Fitting a minibinder to a Burkholderia GntR family protein

How does a small protein grip a surface where oily side chains lie among charged groups and loop backbone? Covering the oily parts is generally favorable, but every polar group stripped of water needs a new partner. This site on a GntR family regulatory protein from Burkholderia poses that problem to a 71-residue minibinder.

The target sequence is MQGFIETAVGRASESRATRLAQDWRPDFSRIRGHVAFAIADQIEEAIRAGLFRPGDRLPSQQAIADSLGFHPNTVYAAFREVARRGLIKGFAGRGTLVLDYALS

The starting binder is SIEDLSEEEQIELMYRLLAKFASPRTVRAVATGRASREMRRRLFNFLVGQGFTKLTEEQFERALALYLRRN

Predicted structure:
């Protein structure tokens, strides 16, 4: 009985947190030096801070580019770098998901 | 460093940064006065963050004008 209650409460909290995470965007004013790496670092920071958990979906590349005025190639390069770091992967029909990196 | 560049070289570099990293729709909207003040400030601050720490409004307008002429 206790496990069901905790699961229900946890899901409600995760659902709200997931909506807030979908509103997360890189901070344009913090981009210095190598642009794709700077954006990738912010994505990694958000993952390691627990905003995105294994299995969570990142905001789409298009959503990030549109809301911040980035060129699509800029966001694509940043996502490629985060993927190269082993933190995310694209899945057809599911978007870009956070990998289970926390076990390492 | 940027401080070692002539003003013309600084304008050229700012143009290249805008062309490479910012969406054409956004840059044109800012350059033609159609973008929000917030979006204009973001673009200005992006250039400051790339090392143009003494960027003036006049220099920013020159970079935007160069963008419109070439794009």
């Amino acid at each position: 009985m206790q496990g069901f209650i905790e699961t229900a409460v946890g899901r409600a909290s995760e659902s709200r947190a997931t909506r807030l995470a979908q509103d997360w965007r890189p901070d344009f004013s913090r981009i210095r030096g190598h642009v794709a790496f700077a954006i990738a670092d912010q994505i990694e920071e958000a993952i390691r801070a627990g905003l995105f958990r294994p299995g969570d979906r990142l905001p789409s590349q298009q959503a990030i580019a549109d809301s911040l005025g980035f060129h699509p190639n800029t966001v694509y390069a940043a996502f490629r770098e985060v993927a190269r770091r082993g933190l995310i992967k694209g899945f057809a029909g599911r978007g870009t998901l956070v990998l289970d990196y926390a076990l390492s | 460093s940027i401080e070692d560049l002539s003003e013309e070289e600084q304008i050229e570099l700012m143009y290249r940064l805008l062309a490479k990293f910012a969406s054409p729709r956004t840059v044109r909207a800012v350059a033609t006065g159609r973008a929000s003040r917030e979006m204009r400030r973001r673009l200005f601050n992006f250039l400051v963050g790339q090392g143009f720490t003494k960027l003036t409004e006049e220099q920013f307008e020159r970079a935007l004008a160069l963008y419109l002429r070439r794009n």

Nothing here is measured; every structure and outcome is computed. Each trial makes one or more replacements in the incumbent, the best binder so far. The first incumbent is the starting design, which has no reliably predicted position on the target.

Is predicted binding lower or higher after p.Lys20His and p.Phe46Tyr? Lower. The first trades a flexible cation in binder helix 1 for a mostly neutral ring, and the second adds a hydroxyl in helix 3. Neither design docks convincingly, so contacts cannot explain the decline.

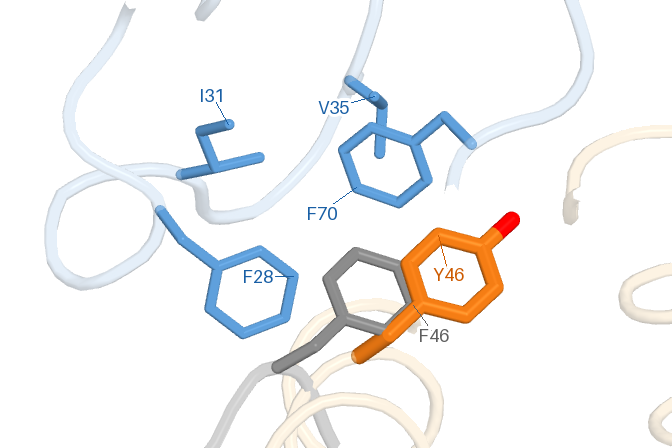
The binder's p.Phe46Tyr is shown with the old side chain gray, the new one orange, and target Phe28, Ile31, Val35 and Phe70 blue. Dashes in these pictures mark polar contacts in a single prediction; the discussion ignores those that don't recur across predictions.

Should p.Phe46Asp go into the affinity-maturation round? No; it is predicted to undermine binding. A small acid replaces an aromatic ring in helix 3. Losing oily surface may be the cost, though there is no dependable complex to inspect.

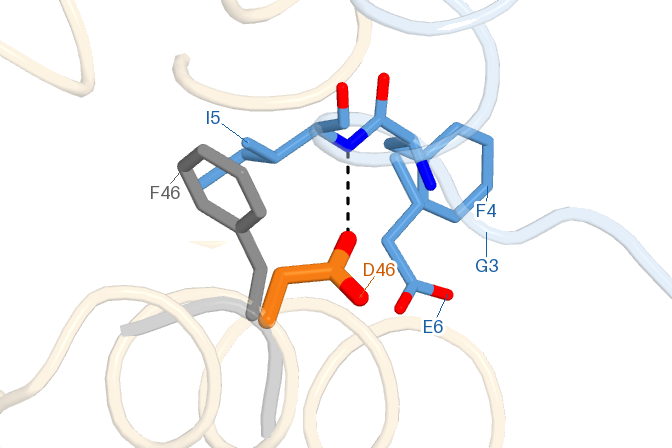
With the old binder laid onto the new pose, p.Phe46Asp appears with target Phe4, Ile5 and Glu6.

If we swap in p.Phe21Gln and p.Ser23Asn, does the binder hold on any differently? Yes, its predicted hold weakens. Polar amides enter helix 1 and the following loop, but the binder's placement remains too uncertain to suggest a cause.

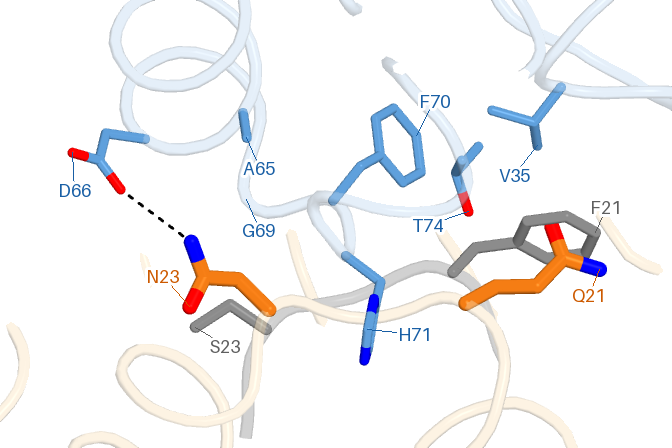
Replacements p.Phe21Gln and p.Ser23Asn appear with target Val35, Gly69, His71 and Thr74.

After p.Arg42Lys and p.Gly49Pro, how well is the binder expected to bind? Probably less well. Both lie in helix 3, where lysine preserves the charge and proline could distort the backbone. Without a settled complex, that is only a guess. The starting design remains the incumbent.

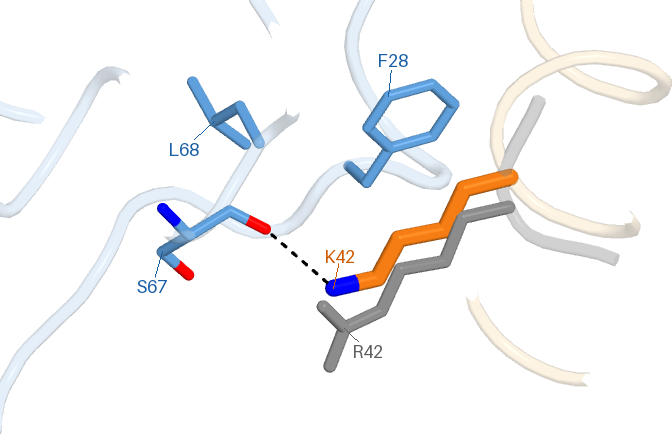
Replacement p.Arg42Lys appears with target Phe28, Ser67 and Leu68.

Is predicted binding lower or higher after p.Ala22Val and p.Arg42Lys? Much higher, and both carry forward. The binder now takes a defined position, with its loop residue Val22 against target Phe70 and its Lys42 against target Phe28. Valine's extra carbons and lysine's hydrocarbon stem plausibly suit these rings, though neither replacement is tested alone.

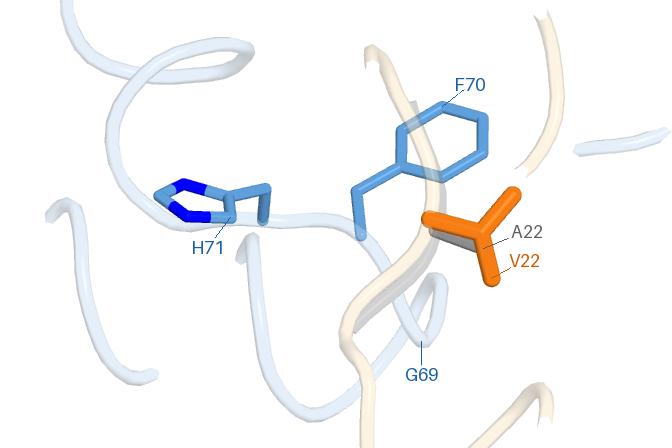
Replacement p.Ala22Val appears with target Gly69, Phe70 and His71.

Should p.Val22Leu and p.Asn45Asp go into the maturation round? Yes; they greatly boost predicted binding and join the incumbent. Where valine meets only target Phe70, leucine also reaches target Phe28. In helix 3, binder Asn45 has no lasting partner, while Asp45 grazes target Arg32. Binder Phe46 loses its contact with target Phe70. Spanning both rings may drive the gain, but charge attraction could contribute.

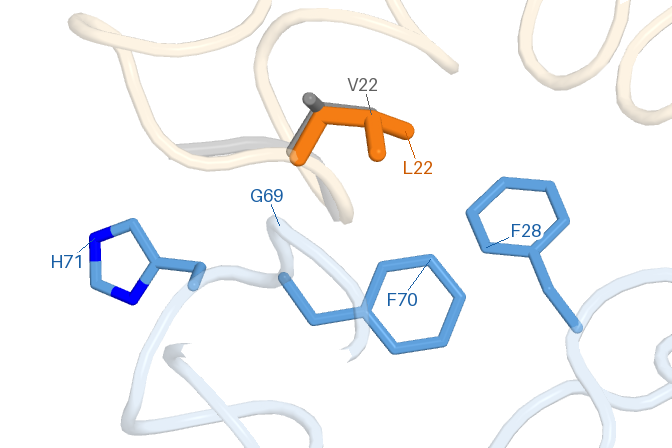
Replacement p.Val22Leu appears with target Phe28 and Phe70.

If we swap in p.Phe46Tyr, does the binder hold on any differently? Yes, it loses much of its predicted hold. The incumbent's Phe46 rests against target Phe28 and Val35, whereas the variant cannot be placed reliably. Only a hydroxyl is added, which suggests that this oily patch offers it no partner to replace water.

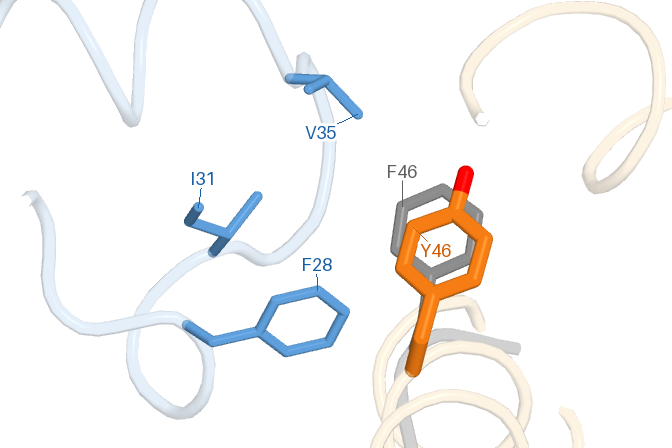
Replacement p.Phe46Tyr appears with target Phe28, Ile31 and Val35.

After p.Leu22His and p.Phe46Leu, how well is the binder expected to bind? Probably far less well. In the incumbent, Leu22 touches target Phe28 and Phe70, and Phe46 touches target Phe28 and Val35. The variant has no convincing docking. A more polar loop residue, a smaller helix residue, or both may leave that patch poorly covered.

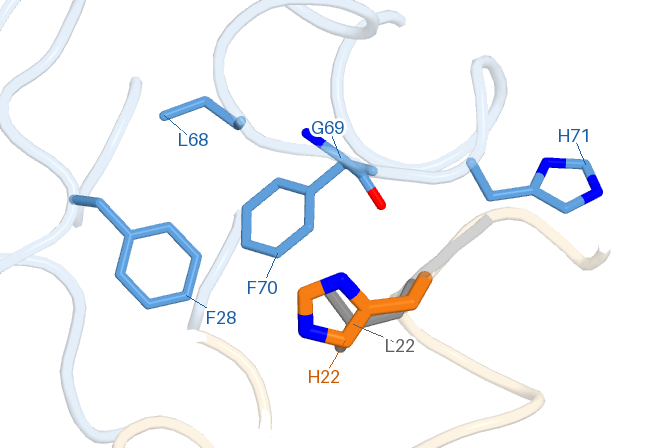
Replacement p.Leu22His appears with target Phe28, Leu68 and Phe70.

Is predicted binding lower or higher after p.Phe21Met and p.Met39Trp? Lower. Binder Met21 keeps phenylalanine's packing against target Val35 and its backbone hydrogen bonds to target His71 and Thr74, and adds packing against that threonine. In helix 3, Met39 only brushes target Leu68, while Trp39 lies against target Leu68 and Phe28. Binder Phe46 also regains target Phe70. These added contacts do not explain the decline, and the incumbent stays.

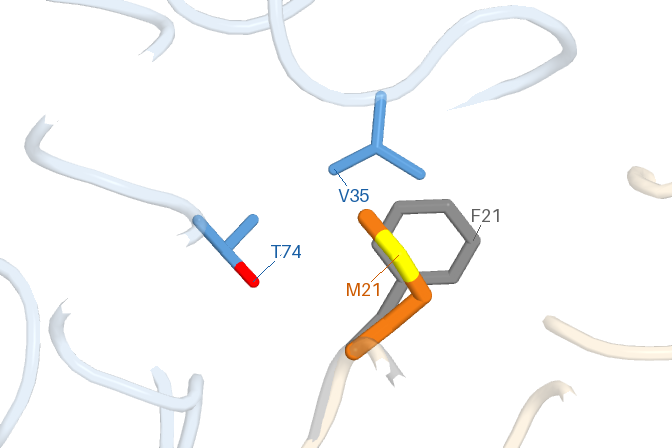
Replacement p.Phe21Met appears with target Val35 and Thr74.

Should p.Ser23Ala go into the maturation round? Yes; it is predicted to boost binding and is kept. Either residue in this binder loop makes the same hydrogen bond, backbone to backbone, with target Gly69. The contacts leave the gain unexplained, although alanine might favor the loop's shape or shed water more easily.

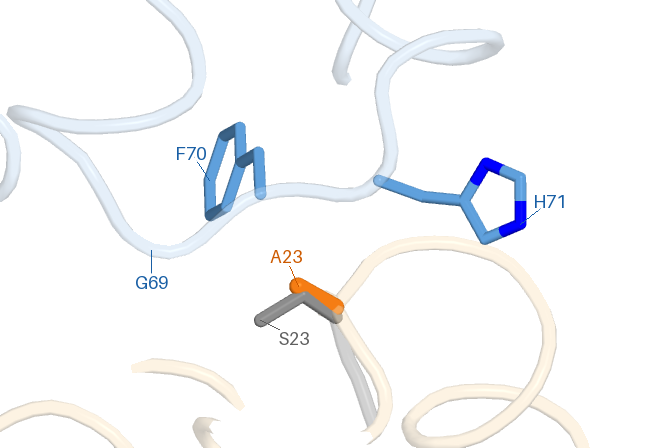
Replacement p.Ser23Ala appears with target Gly69, Phe70 and His71.

If we swap in p.Leu22Phe and p.Gly49Asp, does the binder hold on any differently? Yes, it is predicted to hold on better, and both carry forward. In the Ala23 incumbent, Leu22 meets only target Phe70; Phe22 reaches target Phe28 too, while binder Phe46 lets go of that ring. Binder Gly49 bonds backbone to backbone with target Gly33, and Asp49 still bonds to that backbone while leaning against target Arg32. Aromatic packing and an acid beside a cation could each help.

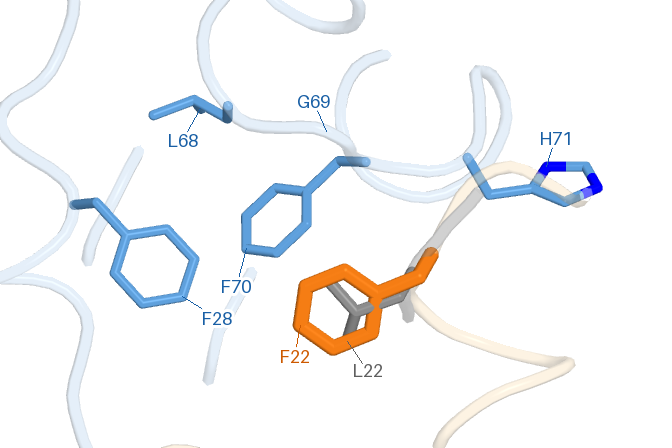
Replacement p.Leu22Phe appears with target Phe28, Leu68 and Phe70.

After p.Phe21Gln and p.Ala23Gln, how well is the binder expected to bind? Probably far less well. Binder Gln21 still contacts target Val35, His71 and Thr74. Binder Gln23 keeps the backbone bond to target Gly69, adds hydrogen bonds to target Asp66 and the Phe70 backbone, and presses against target Gly69 and Phe70. However, Thr26 in binder helix 2 loses its packing and hydrogen bond with target Gly69. The new bonds may fail to repay that loss and the removal of an aromatic ring.

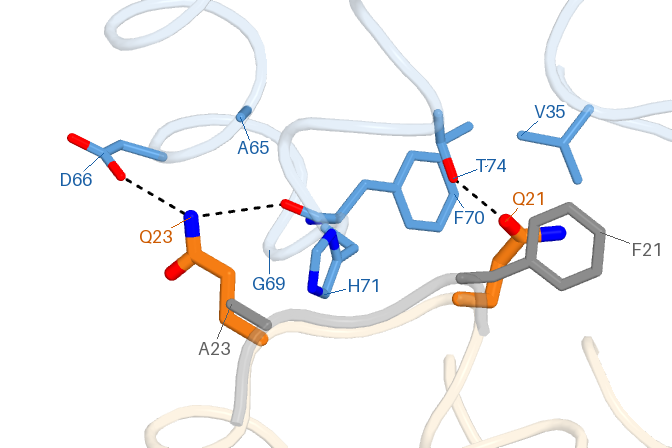
Replacements p.Phe21Gln and p.Ala23Gln appear with target Val35, Asp66, Gly69, Phe70 and Thr74.

Is predicted binding lower or higher after p.Phe22Leu and p.Ala23Tyr? Much lower. The incumbent's loop spans target Phe28 and Phe70 and bonds to target Gly69, but the variant finds no trustworthy position. Leucine serves at position 22 in earlier incumbents, so suspicion falls on the bulky tyrosine, without proof.

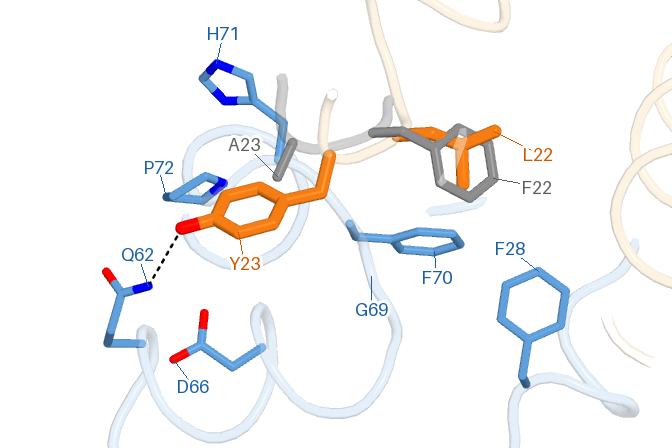
Replacements p.Ala23Tyr and p.Phe22Leu appear with target Phe28, Asp66, Gly69 and Phe70.

Should p.Ala19Gln and p.Ala23Phe go into the maturation round? No; they severely undermine predicted binding. The incumbent's Ala19, in helix 1, skims target His71, and its Ala23 bonds to target Gly69. With both enlarged, the docking becomes uncertain. A ring at position 23 may crowd the loop, though glutamine could share the blame.

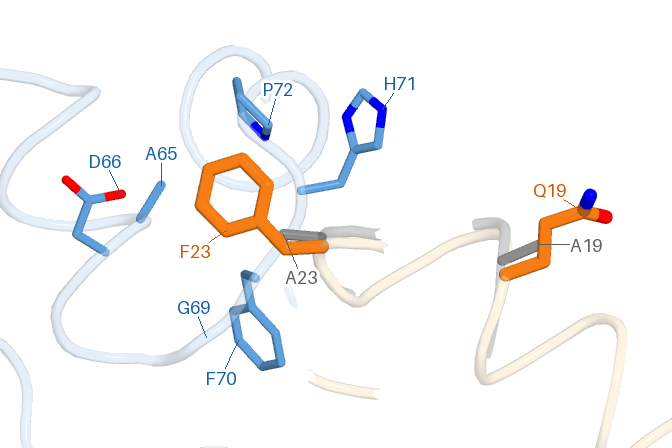
Replacements p.Ala23Phe and p.Ala19Gln appear with target Asp66, Gly69, His71 and Pro72.

If we swap in p.Phe21Val and p.Met39Ile, does the binder hold on any differently? Yes, its predicted hold drops sharply. Binder Val21 retains the contacts with target Val35, His71 and Thr74 and adds target Phe70, while binder Lys20 gains a backbone bond to target Thr74. Binder Ile39 loses methionine's light touch on target Leu68. These changes hardly explain so large a fall; perhaps valine fills the space less well than a ring.

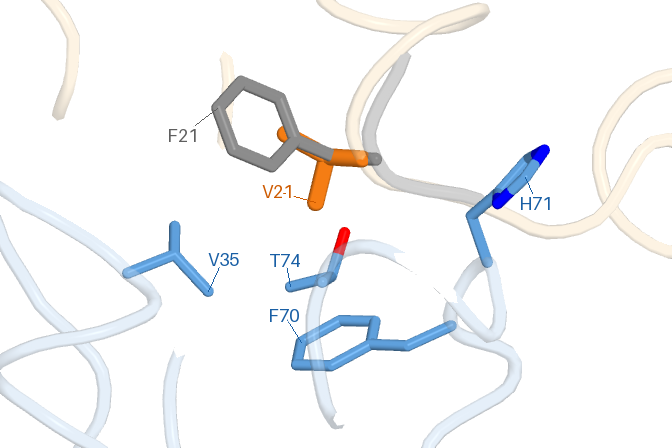
Replacement p.Phe21Val appears with target Val35, Phe70, His71 and Thr74.

After p.Phe22Tyr and p.Arg25Ser, how well is the binder expected to bind? Probably far less well. Binder Tyr22 still meets target Phe28 and Phe70. In helix 2, however, Arg25's salt bridge to target Asp66 gives way to a serine with no lasting partner, and binder Phe46 loses target Val35. The missing charge pair is a likely cost, and a hydroxyl among oily rings may be another.

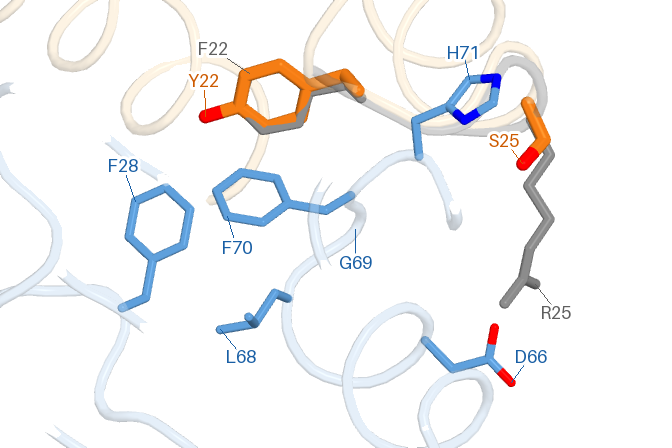
Replacements p.Phe22Tyr and p.Arg25Ser appear with target Phe28, Asp66 and Phe70.

Is predicted binding lower or higher after p.Phe46Val and p.Asp49Gln? Much lower. Binder Val46 no longer reaches target Val35. Binder Gln49 only grazes target Arg32 and Gly33, giving up aspartate's packing and hydrogen bond. Helix 3 thus seems to loosen at both positions, and their costs cannot be separated.

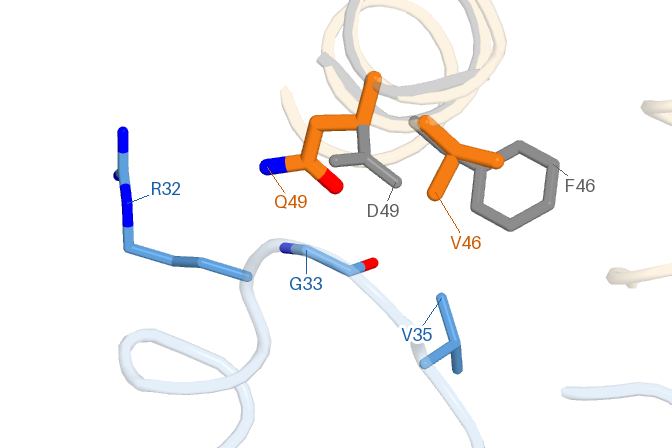
With the old binder laid onto the new pose, p.Asp49Gln and p.Phe46Val appear with target Arg32, Gly33 and Val35.

Should p.Arg25Ala and p.Asp49Glu go into the maturation round? No; they are predicted to weaken binding greatly. Binder Glu49 stays against target Arg32 and forms a salt bridge with it, but drops the bond to target Gly33. Binder Ala25 loses the bridge to target Asp66. Apparently the new charge pair cannot make up for these losses.

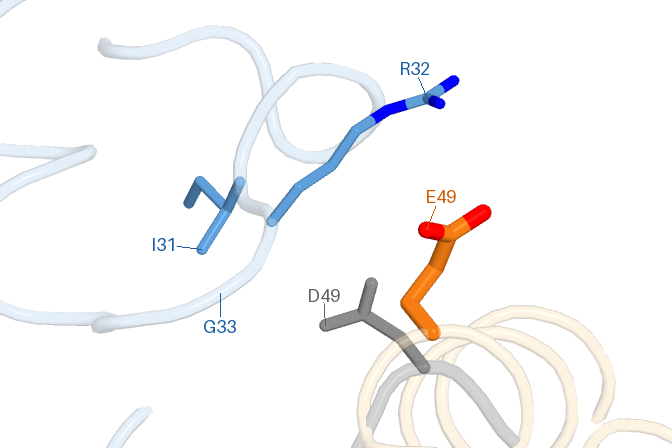
Replacement p.Asp49Glu appears with target Ile31, Arg32 and Gly33.

The best design overall differs from the start by p.Ala22Phe, p.Ser23Ala, p.Arg42Lys, p.Asn45Asp and p.Gly49Asp. Its predicted binding is far better, and its interface is modelled with confidence.

Its sequence is SIEDLSEEEQIELMYRLLAKFFAPRTVRAVATGRASREMRRKLFDFLVDQGFTKLTEEQFERALALYLRRN

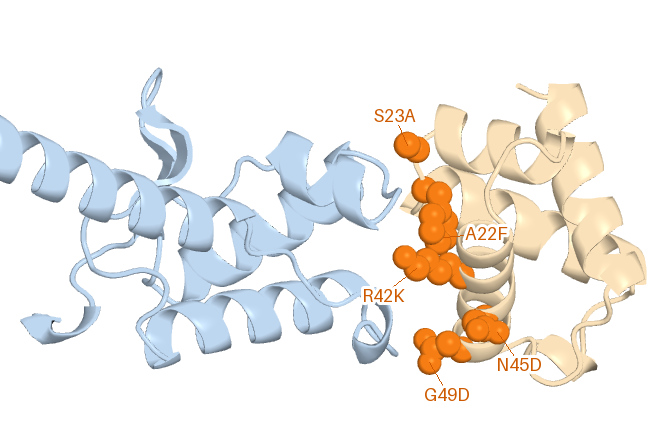
The whole final complex shows the target in pale blue, the binder in pale orange, and side chains that differ from the start as orange spheres.

What, then, does this target want from a binder? The predictions favor an oily center, with binder Phe22 spanning target Phe28 and Phe70, binder Phe21 and Phe46 against target Val35, and binder Lys42 against target Phe28. They also favor close backbone pairing: binder position 21 bonds to target His71 and Thr74, while a small alanine at 23 and a threonine at 26 bond to target Gly69. Around this center, they favor binder Arg25 paired with target Asp66, and the short acid Asp49 beside target Arg32, where it joins binder Gln50 in bonding to the backbone of target Gly33.

The predictions most directly disfavor tyrosine or aspartate at binder position 46. From paired replacements, and so less certainly, they also discourage bulk at 23, polar rings at 22, giving up phenylalanine at 21 or 46, removing the cation at 25, and lengthening the side chain at 49. Extra contacts alone are no assurance of better predicted binding.